# Reading the interface between a minibinder and mL53

The site on mL53, a protein of the large ribosomal subunit, here from Decapoda, poses a problem of mixed chemistry. Nonpolar side chains lie among charged and polar ones across helix, strand and loop. A binder must cover the greasy parts without stranding polar groups away from water.

Target sequence: MALPFLYHGAITRSAGIFSALAKQCSLLSLKPVKKIEFTFDPFAENAVVVRNALDYFHQGKVRDTNPNCVVKTTIVNDRSESTILVKLVDDKKILFKANNLSTLDILVQYNHLVSSKAKAEESADIAKPKLTKSQKKR

Starting binder sequence: GKSEEEEIYKRLQRQFDEFLRKKIKETGAESKDPENAKVAKYIFGDGDEPYINVFIFLRLFDEFIEMAKNQ

The two are predicted to dock like this:
């Protein structure tokens, strides 16, 4: 047996799965993120989940949401579980463990837990005329 | 069973380490700048590990795997 794991080739033949991934990728924001760390061994079975996420987060449009965000990748050699660690600007941490999760699962959770914070702040800025306080430039 | 698969993985990891070291020397892909930090911390034992662009590293890994499948 030459290789103990199977690379997923055409994982999906459905436009619905590609559309779901594209939707989630369009929502990605690093605005509330101080540091994001990708850790994996490429020989680990679940590494492809984190490799795919790394590709999405590396896109210029995502990096442009926060150019000051530190993006770090660590390649390990022990076939340990692949992870994504997100450190928010308020020093809270979110850890995604890739076992039993697809890349889509991670993107959905990330957008729910992290990108939603960016949108809430954006909505508050748009709502400056709501008269709760003069927010211009404070 | 799974013990055989573990030995196959360990052999592949060592072979890839050799392949990677040769490719880094041939192409000069190593970076000493940790601020460009696509750090590859891979099987070099105790000691200095090269800094390499992670996407170059992953492309070389995929090349290695393709070669291994054709053997």
């Amino acid at each position: 047996m030459a290789l103990p794991f199977l690379y997923h080739g055409a994982i999906t033949r459905s436009a619905g799965i590609f559309s779901a991934l594209a939707k989630q990728c369009s929502l990605l924001s690093l605005k509330p993120v101080k540091k994001i760390e990708f850790t994996f061994d490429p020989f680990a079975e679940n590494a492809v989940v984190v490799r795919n996420a790394l590709d999405y987060f590396h896109q210029g449009k995502v990096r442009d949401t926060n150019p000051n965000c530190v993006v770090k990748t660590t390649i390990v050699n022990d076939r340990s579980e692949s992870t994504i660690l997100v450190k928010l600007v308020d020093d809270k941490k979110i850890l995604f463990k890739a076992n039993n999760l697809s890349t889509l699962d991670i993107l959905v959770q990330y957008n729910h837990l992290v990108s939603s914070k960016a949108k809430a702040e954006e909505s508050a800025d748009i709502a400056k005329p709501k008269l709760t306080k003069s927010q211009k430039k404070r | 069973g799974k013990s055989e698969e573990e030995e196959i993985y360990k052999r592949l990891q060592r072979q890839f380490d050799e392949f990677l070291r040769k490719k880094i020397k041939e192409t000069g892909a190593e970076s000493k700048d940790p601020e460009n930090a696509k750090v590859a911390k891979y099987i070099f034992g105790d000691g200095d590990e090269p800094y390499i662009n992670v996407f170059i590293f992953l492309r070389l890994f995929d090349e290695f795997i393709e070669m291994a499948k054709n053997q």

The 71-residue binder meets the site mainly with two helices and a short strand between them. Every structure and outcome here is a computed prediction, untested by experiment. Each variant is built on and compared with the working design, the best so far. Residues belong to the binder unless identified as the target's.

## 1. Ile56→Glu

With Ile56→Glu, the binder is predicted to bind the target just as before. Neither side chain at this second-helix position keeps in contact with the target, which probably explains why a charge is tolerated. Nearby, Val54 loses contact with the target's Leu54 at no evident cost. The working design stays.

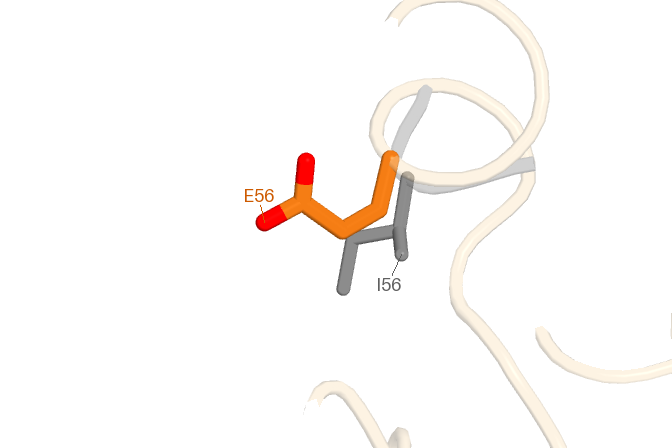
Ile56→Glu, with the old side chain gray and the new one orange; target residues, blue in the close-ups, are too distant to appear here. Dashes in these pictures mark polar contacts in a single prediction; the discussion ignores those that don't recur across predictions.

## 2. Gln13→Leu + Phe16→Leu

Of the working design and the Gln13→Leu + Phe16→Leu variant, neither is predicted to be the better binder. Both first-helix positions still lie against the target's Phe43. Leu13 cannot make glutamine's hydrogen bonds to the target's Asp41 and Asn77 backbone, though it touches that asparagine, and Tyr9 gains a hydrogen bond to the target's Asp78 backbone. The lost bonds seem replaceable, but the edits are not kept.

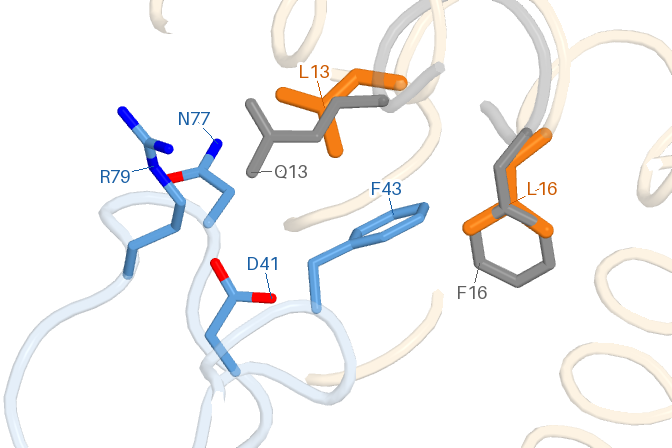
Gln13→Leu + Phe16→Leu near the target's Asp41, Phe43 and Asn77.

## 3. Glu6→Ile + Gln13→Phe

Following Glu6→Ile + Gln13→Phe, the complex is predicted to be far less stable, and the binder cannot be placed reliably. Ile6 cannot form glutamate's salt bridge with the target's Arg79. Phe13 may be too bulky for the space beside the target's Phe43, where leucine fits. Either edit could be responsible, and both are dropped.

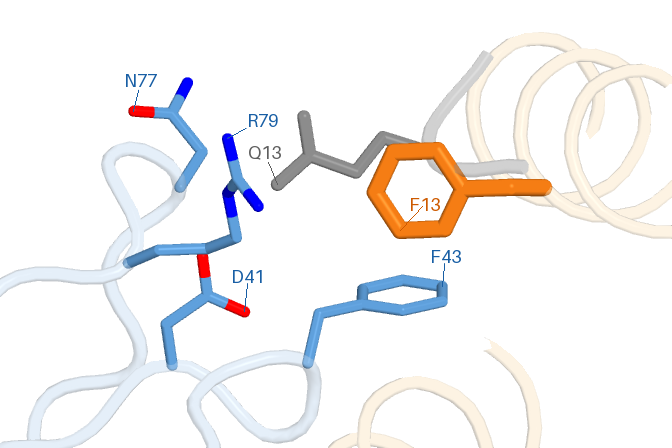
Gln13→Phe, overlaid on the earlier pose, near the target's Asp41, Phe43 and Asn77.

## 4. Phe55→Met + Phe57→Trp

Relative to the working design, Phe55→Met + Phe57→Trp gives a poorer predicted binder. Phe55 rests against the target's Leu54 and His58, whereas methionine only grazes that helix. Trp57 keeps phenylalanine's contacts with the target's Pro42 and Ile75, and Val54 parts from the target's Leu54. Looser packing along the target helix is a plausible cause, although the larger tryptophan may contribute. Neither edit is retained.

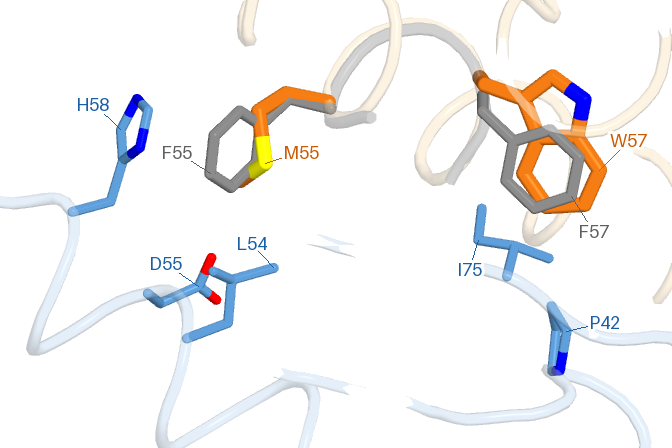
Phe55→Met + Phe57→Trp with the target's Pro42, Leu54, His58 and Ile75.

## 5. Val39→Thr + Leu58→Arg

With Val39→Thr + Leu58→Arg, the binder is expected to bind far less avidly, and no dependable arrangement emerges. In the working design, strand residue Val39 only brushes the target's Ile75, while Leu58 nestles against the target's Phe40 and Arg51. Putting a positive charge in that snug spot, beside another arginine, is the likelier problem, though the pairing leaves this unproven. Both are discarded.

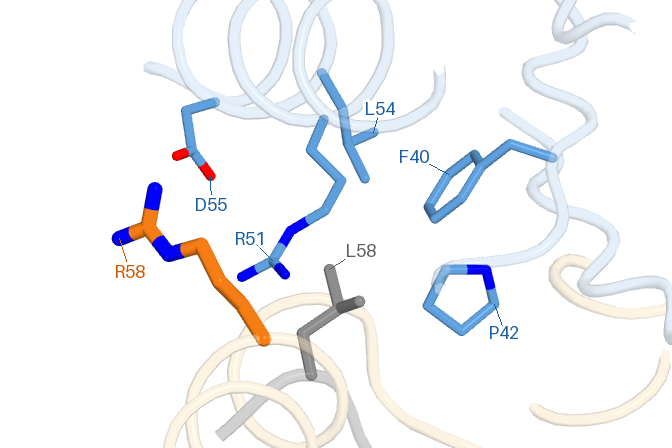
Leu58→Arg, overlaid on the earlier pose, near the target's Phe40 and Arg51.

## 6. Pro34→Lys

Between the working design and the Pro34→Lys variant, the prediction favors neither. Position 34 lies in a loop before the strand, and neither proline nor lysine makes a lasting contact with the target. The working design is unchanged.

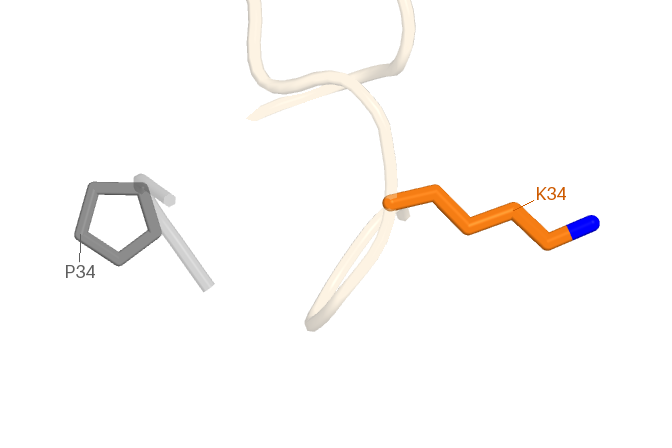
Pro34→Lys, with the old binder overlaid on the new pose and no target residue in range.

## 7. Phe16→His + Ala37→Leu

After Phe16→His + Ala37→Leu, the modelled complex is about equally stable. His16 keeps the contact with the target's Phe43, and Leu37 reaches from its loop to the target's Ile75, where alanine has no stable contact. The binder shifts, bringing Leu12 and Ala68 against the target's Leu3. Added contacts need not add up to a better design, and these edits are left behind.

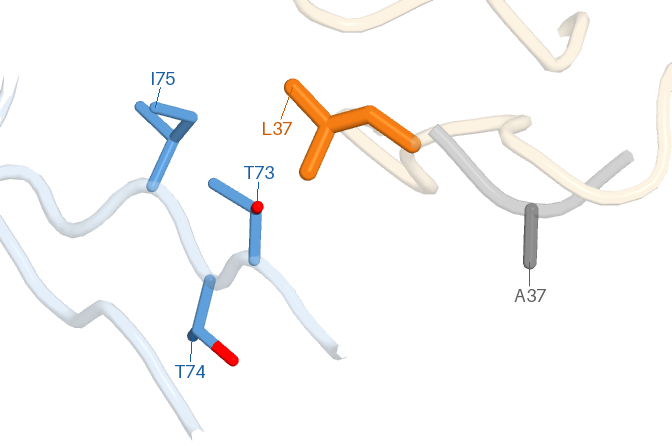
Ala37→Leu near the target's Thr73, Thr74 and Ile75, with the old binder overlaid on the new pose.

## 8. Phe57→Val

Relative to the working design, Phe57→Val makes a far poorer predicted binder, with no trustworthy position on the target. Here a single edit accounts for the result. The Phe57 ring spans the target's Pro42 and Ile75; valine is also nonpolar, but probably too short to fill that space, and it is less suited to a helix. Phe57 stays.

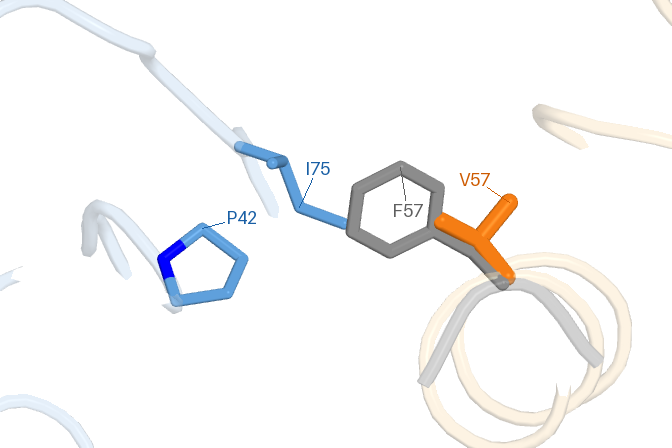
Phe57→Val beside the target's Pro42 and Ile75.

## 9. Tyr9→Phe + Phe16→Tyr

With Tyr9→Phe + Phe16→Tyr, predicted binding is far weaker, and the binder's placement becomes uncertain. In the working design, both rings touch the target's Phe43, and Tyr9 also lies along the target's Arg79. The edits merely remove one hydroxyl and add another. The new one may be poorly accommodated, but the contacts do not explain so large a loss. The pair is dropped.

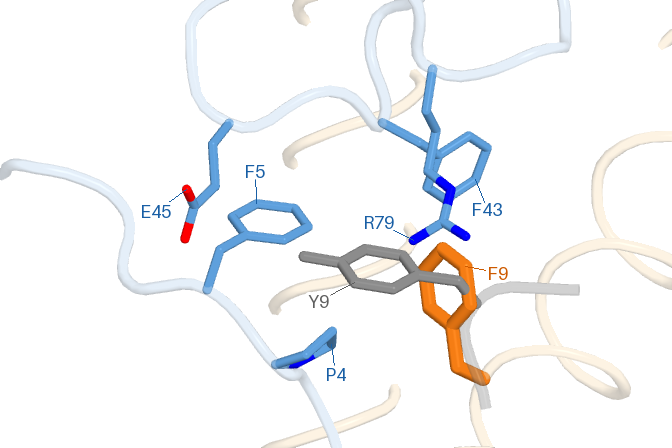
Tyr9→Phe, overlaid on the earlier pose, near the target's Phe43 and Arg79.

## 10. Glu6→Arg + Ile43→His

Of the working design and the Glu6→Arg + Ile43→His variant, the better predicted binder is the variant. Arg6 gives up the salt bridge with the target's Arg79. Just past the strand, Ile43's simple contact with the target's Asn77 becomes a hydrogen bond from the His43 backbone. Lys41 gains a backbone-to-backbone hydrogen bond with the target's Thr73, while Ala37 and Ala40 settle against the target's Val71 and Thr73, respectively. Val54 leaves that threonine.

The binder's strand appears to pair with the target's, as in a β-sheet. His43 is the more natural explanation, though it is not tested alone. Both edits enter the working design.

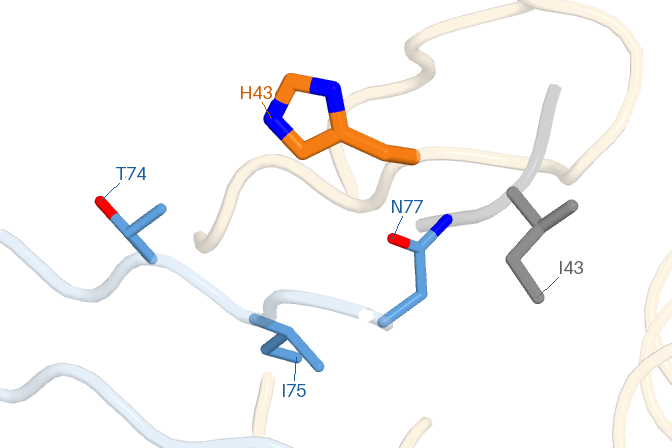
Ile43→His near the target's Thr74, Ile75 and Asn77, with the old binder overlaid on the new pose.

## 11. Tyr9→Thr + Asp62→Tyr

Following Tyr9→Thr + Asp62→Tyr, the complex is predicted to be equally stable. Thr9 keeps contact with the target's Arg79 and also touches the target's Phe43, which Leu12 leaves. Tyr62 replaces a salt bridge to the target's Arg51 with a hydrogen bond. Gln13 gains a hydrogen bond to the target's Arg79, and His43 meets the target's Thr74. These exchanges seem to balance, and neither edit is adopted.

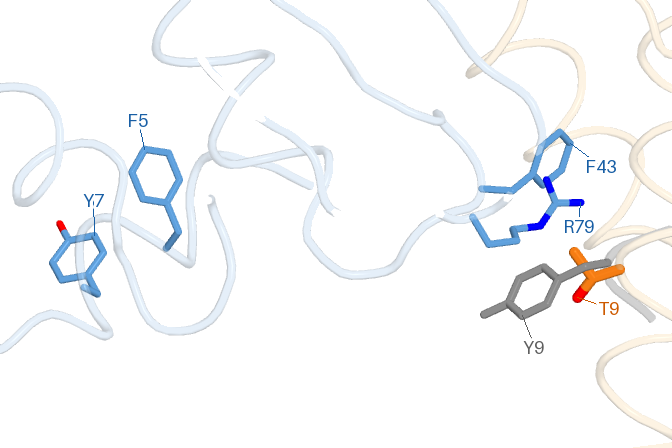
Tyr9→Thr near the target's Phe43 and Arg79.

## 12. Arg6→Glu + Gly45→Met

Relative to the working design, Arg6→Glu + Gly45→Met yields a better predicted binder. Glu6 restores the salt bridge with the target's Arg79, where arginine had no lasting contact. Loop residue Met45, like glycine, only skims the target's Asn77, and Phe55 loses contact with the target's Leu54. The restored charge pair is the simplest explanation, although replacing a flexible glycine could also steady the loop. Both edits are carried forward.

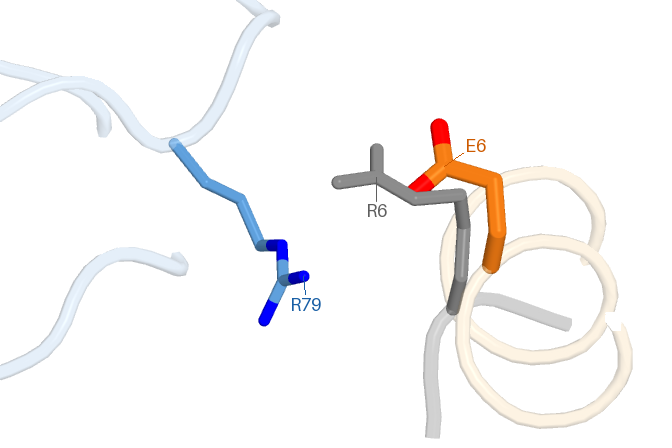
Arg6→Glu beside the target's Arg79.

## 13. Asn36→Gly + Phe64→Leu

With Asn36→Gly + Phe64→Leu, the binder is expected to bind far less avidly, and it finds no reliable pose. In the working design, Asn36 only grazes the target's Val71, while Phe64, on the second helix, lies against the target's Phe43. Leucine may cover that ring less well, and glycine may loosen the loop leading into the strand. The effects cannot be separated, and neither edit is kept.

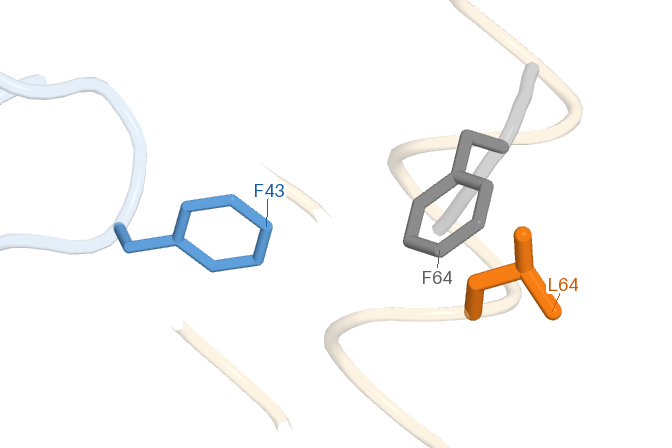
Phe64→Leu, overlaid on the earlier pose, beside the target's Phe43.

## 14. Pro34→Lys

Of the working design and the Pro34→Lys variant, the prediction favors the variant. Neither residue holds a contact with the target, so contacts do not explain the gain. The same edit was neutral in variant 6; perhaps freeing the backbone from proline helps only once the nearby strand is paired. Lys34 joins the working design.

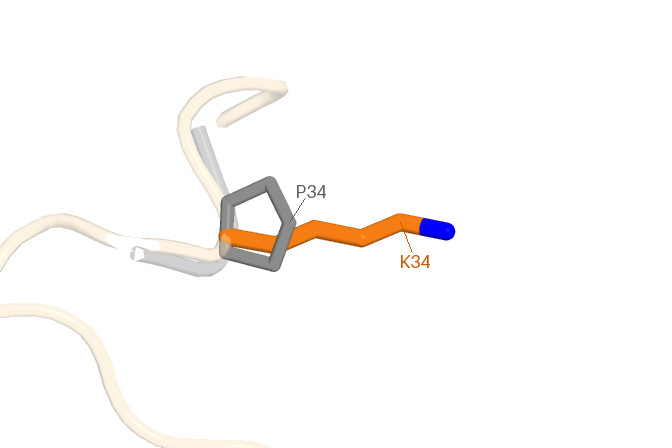
Pro34→Lys, with no target residue near enough to draw.

## 15. His43→Ile + Pro50→Ile

After His43→Ile + Pro50→Ile, the predicted complex is far less stable. In the working design, His43 touches the target's Thr74 and Val76, and its backbone hydrogen-bonds to the target's Ile75 and Asn77. Ile43 keeps none of this, and loop position 50 stays out of contact either way.

The binder shifts, pulling Ala37 and Ala40 off the target's strand. New contacts, including hydrogen bonds from Tyr9 to the target's Asp41 and from Gln13 to the target's Asn77 backbone, evidently do not compensate. Both edits are dropped.

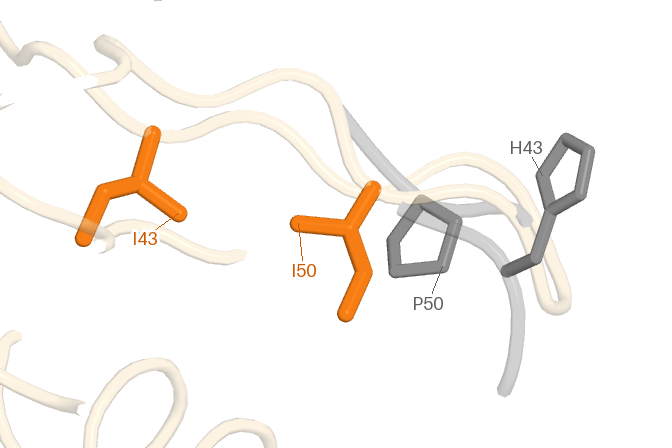
His43→Ile + Pro50→Ile, with the old binder overlaid on the new pose and no target residue in range.

## 16. His43→Ile + Ile56→Glu

Relative to the working design, His43→Ile + Ile56→Glu makes a far poorer predicted binder. Position 43 again loses its contacts, and Ala37 and Ala40 lose theirs as the binder shifts and Val54 moves against the target's Thr73 and Ile75. Glu56 stays clear of the target and was neutral in variant 1, so suspicion falls on Ile43. The working design stands.

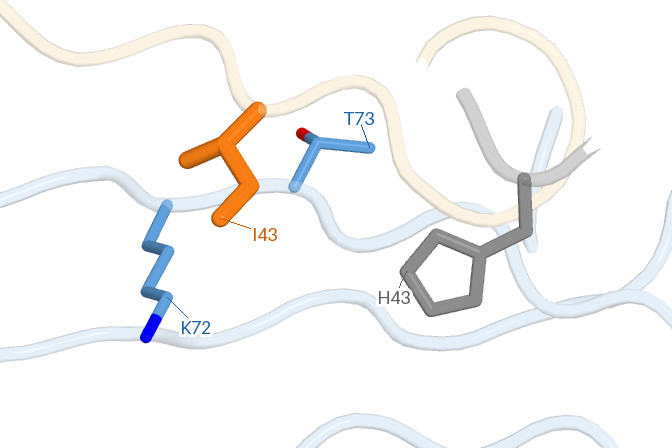
His43→Ile near the target's Lys72 and Thr73, with the old binder overlaid on the new pose.

## 17. Gln13→Glu + His43→Ile

With Gln13→Glu + His43→Ile, the binder is predicted to bind far less avidly. Glu13 still touches the target's Phe43 but brings a like charge close to the target's Asp41. Ile43 again disengages, and the shifted binder loses Lys41's backbone bond to the target's Thr73, even as Tyr42 reaches the target's Val76 and Asn77. Neither edit is kept.

Three different companion edits with the same result point to position 43. Isoleucine has the same backbone groups as histidine, so the histidine side chain presumably helps hold them in place for pairing.

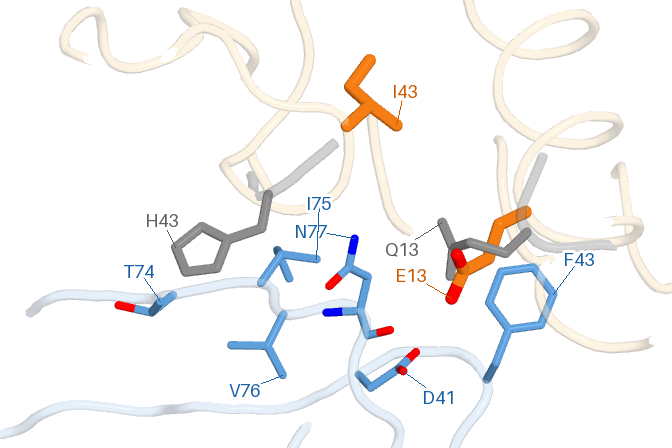
Gln13→Glu + His43→Ile with the target's Asp41, Phe43 and Thr74 through Asn77.

## 18. Glu35→Asn + Val39→Glu

Of the working design and the Glu35→Asn + Val39→Glu variant, the better predicted binder is the working design. Loop position 35 has no lasting target contact in either, and position 39 only brushes the target's Thr73 in both. The contacts offer no explanation, though glutamate favors a strand less than valine does. The edits are set aside.

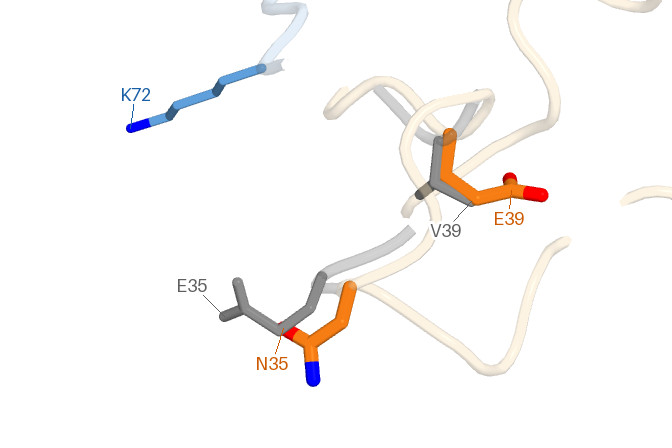
Glu35→Asn + Val39→Glu near the target's Lys72.

## The final design

The best design overall is variant 14, which carries Pro34→Lys + Ile43→His + Gly45→Met relative to the start. Its predicted binding is far better than the starting design's, and its interface is modelled with confidence.

Final binder sequence: GKSEEEEIYKRLQRQFDEFLRKKIKETGAESKDKENAKVAKYHFMDGDEPYINVFIFLRLFDEFIEMAKNQ

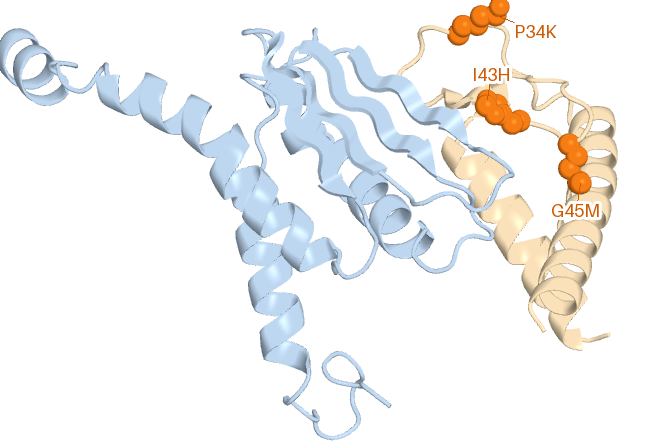
The whole final complex, with the target pale blue, the binder pale orange and the side chains that differ from the start as orange spheres.

## What this target wants

The predictions favor a nonpolar core supplied largely by the second helix. Phe57 spans the target's Pro42 and Ile75 and appears to need a large side chain. Leu58 meets the target's Phe40 and Arg51, and Val54 and Phe55 cover the target's helix. Phe61 and Phe64 join Leu12, Gln13 and Phe16 around the target's Phe43, with leucine tolerated at 13, and leucine or histidine at 16.

Beside that core, they favor backbone pairing along the target's Thr73 to Asn77, made by Lys41, His43 and Phe44, with histidine preferred to isoleucine at 43. At the rim, Glu6 and Asp62 complement the target's Arg79 and Arg51, although neither salt bridge looks indispensable. Lys34 and Met45 are worth keeping, for reasons that remain unclear.

The clearest changes to avoid are valine at 57 and a return to isoleucine at 43. Evidence from paired edits also counsels caution with arginine at 58, phenylalanine or glutamate at 13, replacing the rings at 55 and 64, and polar residues at 39.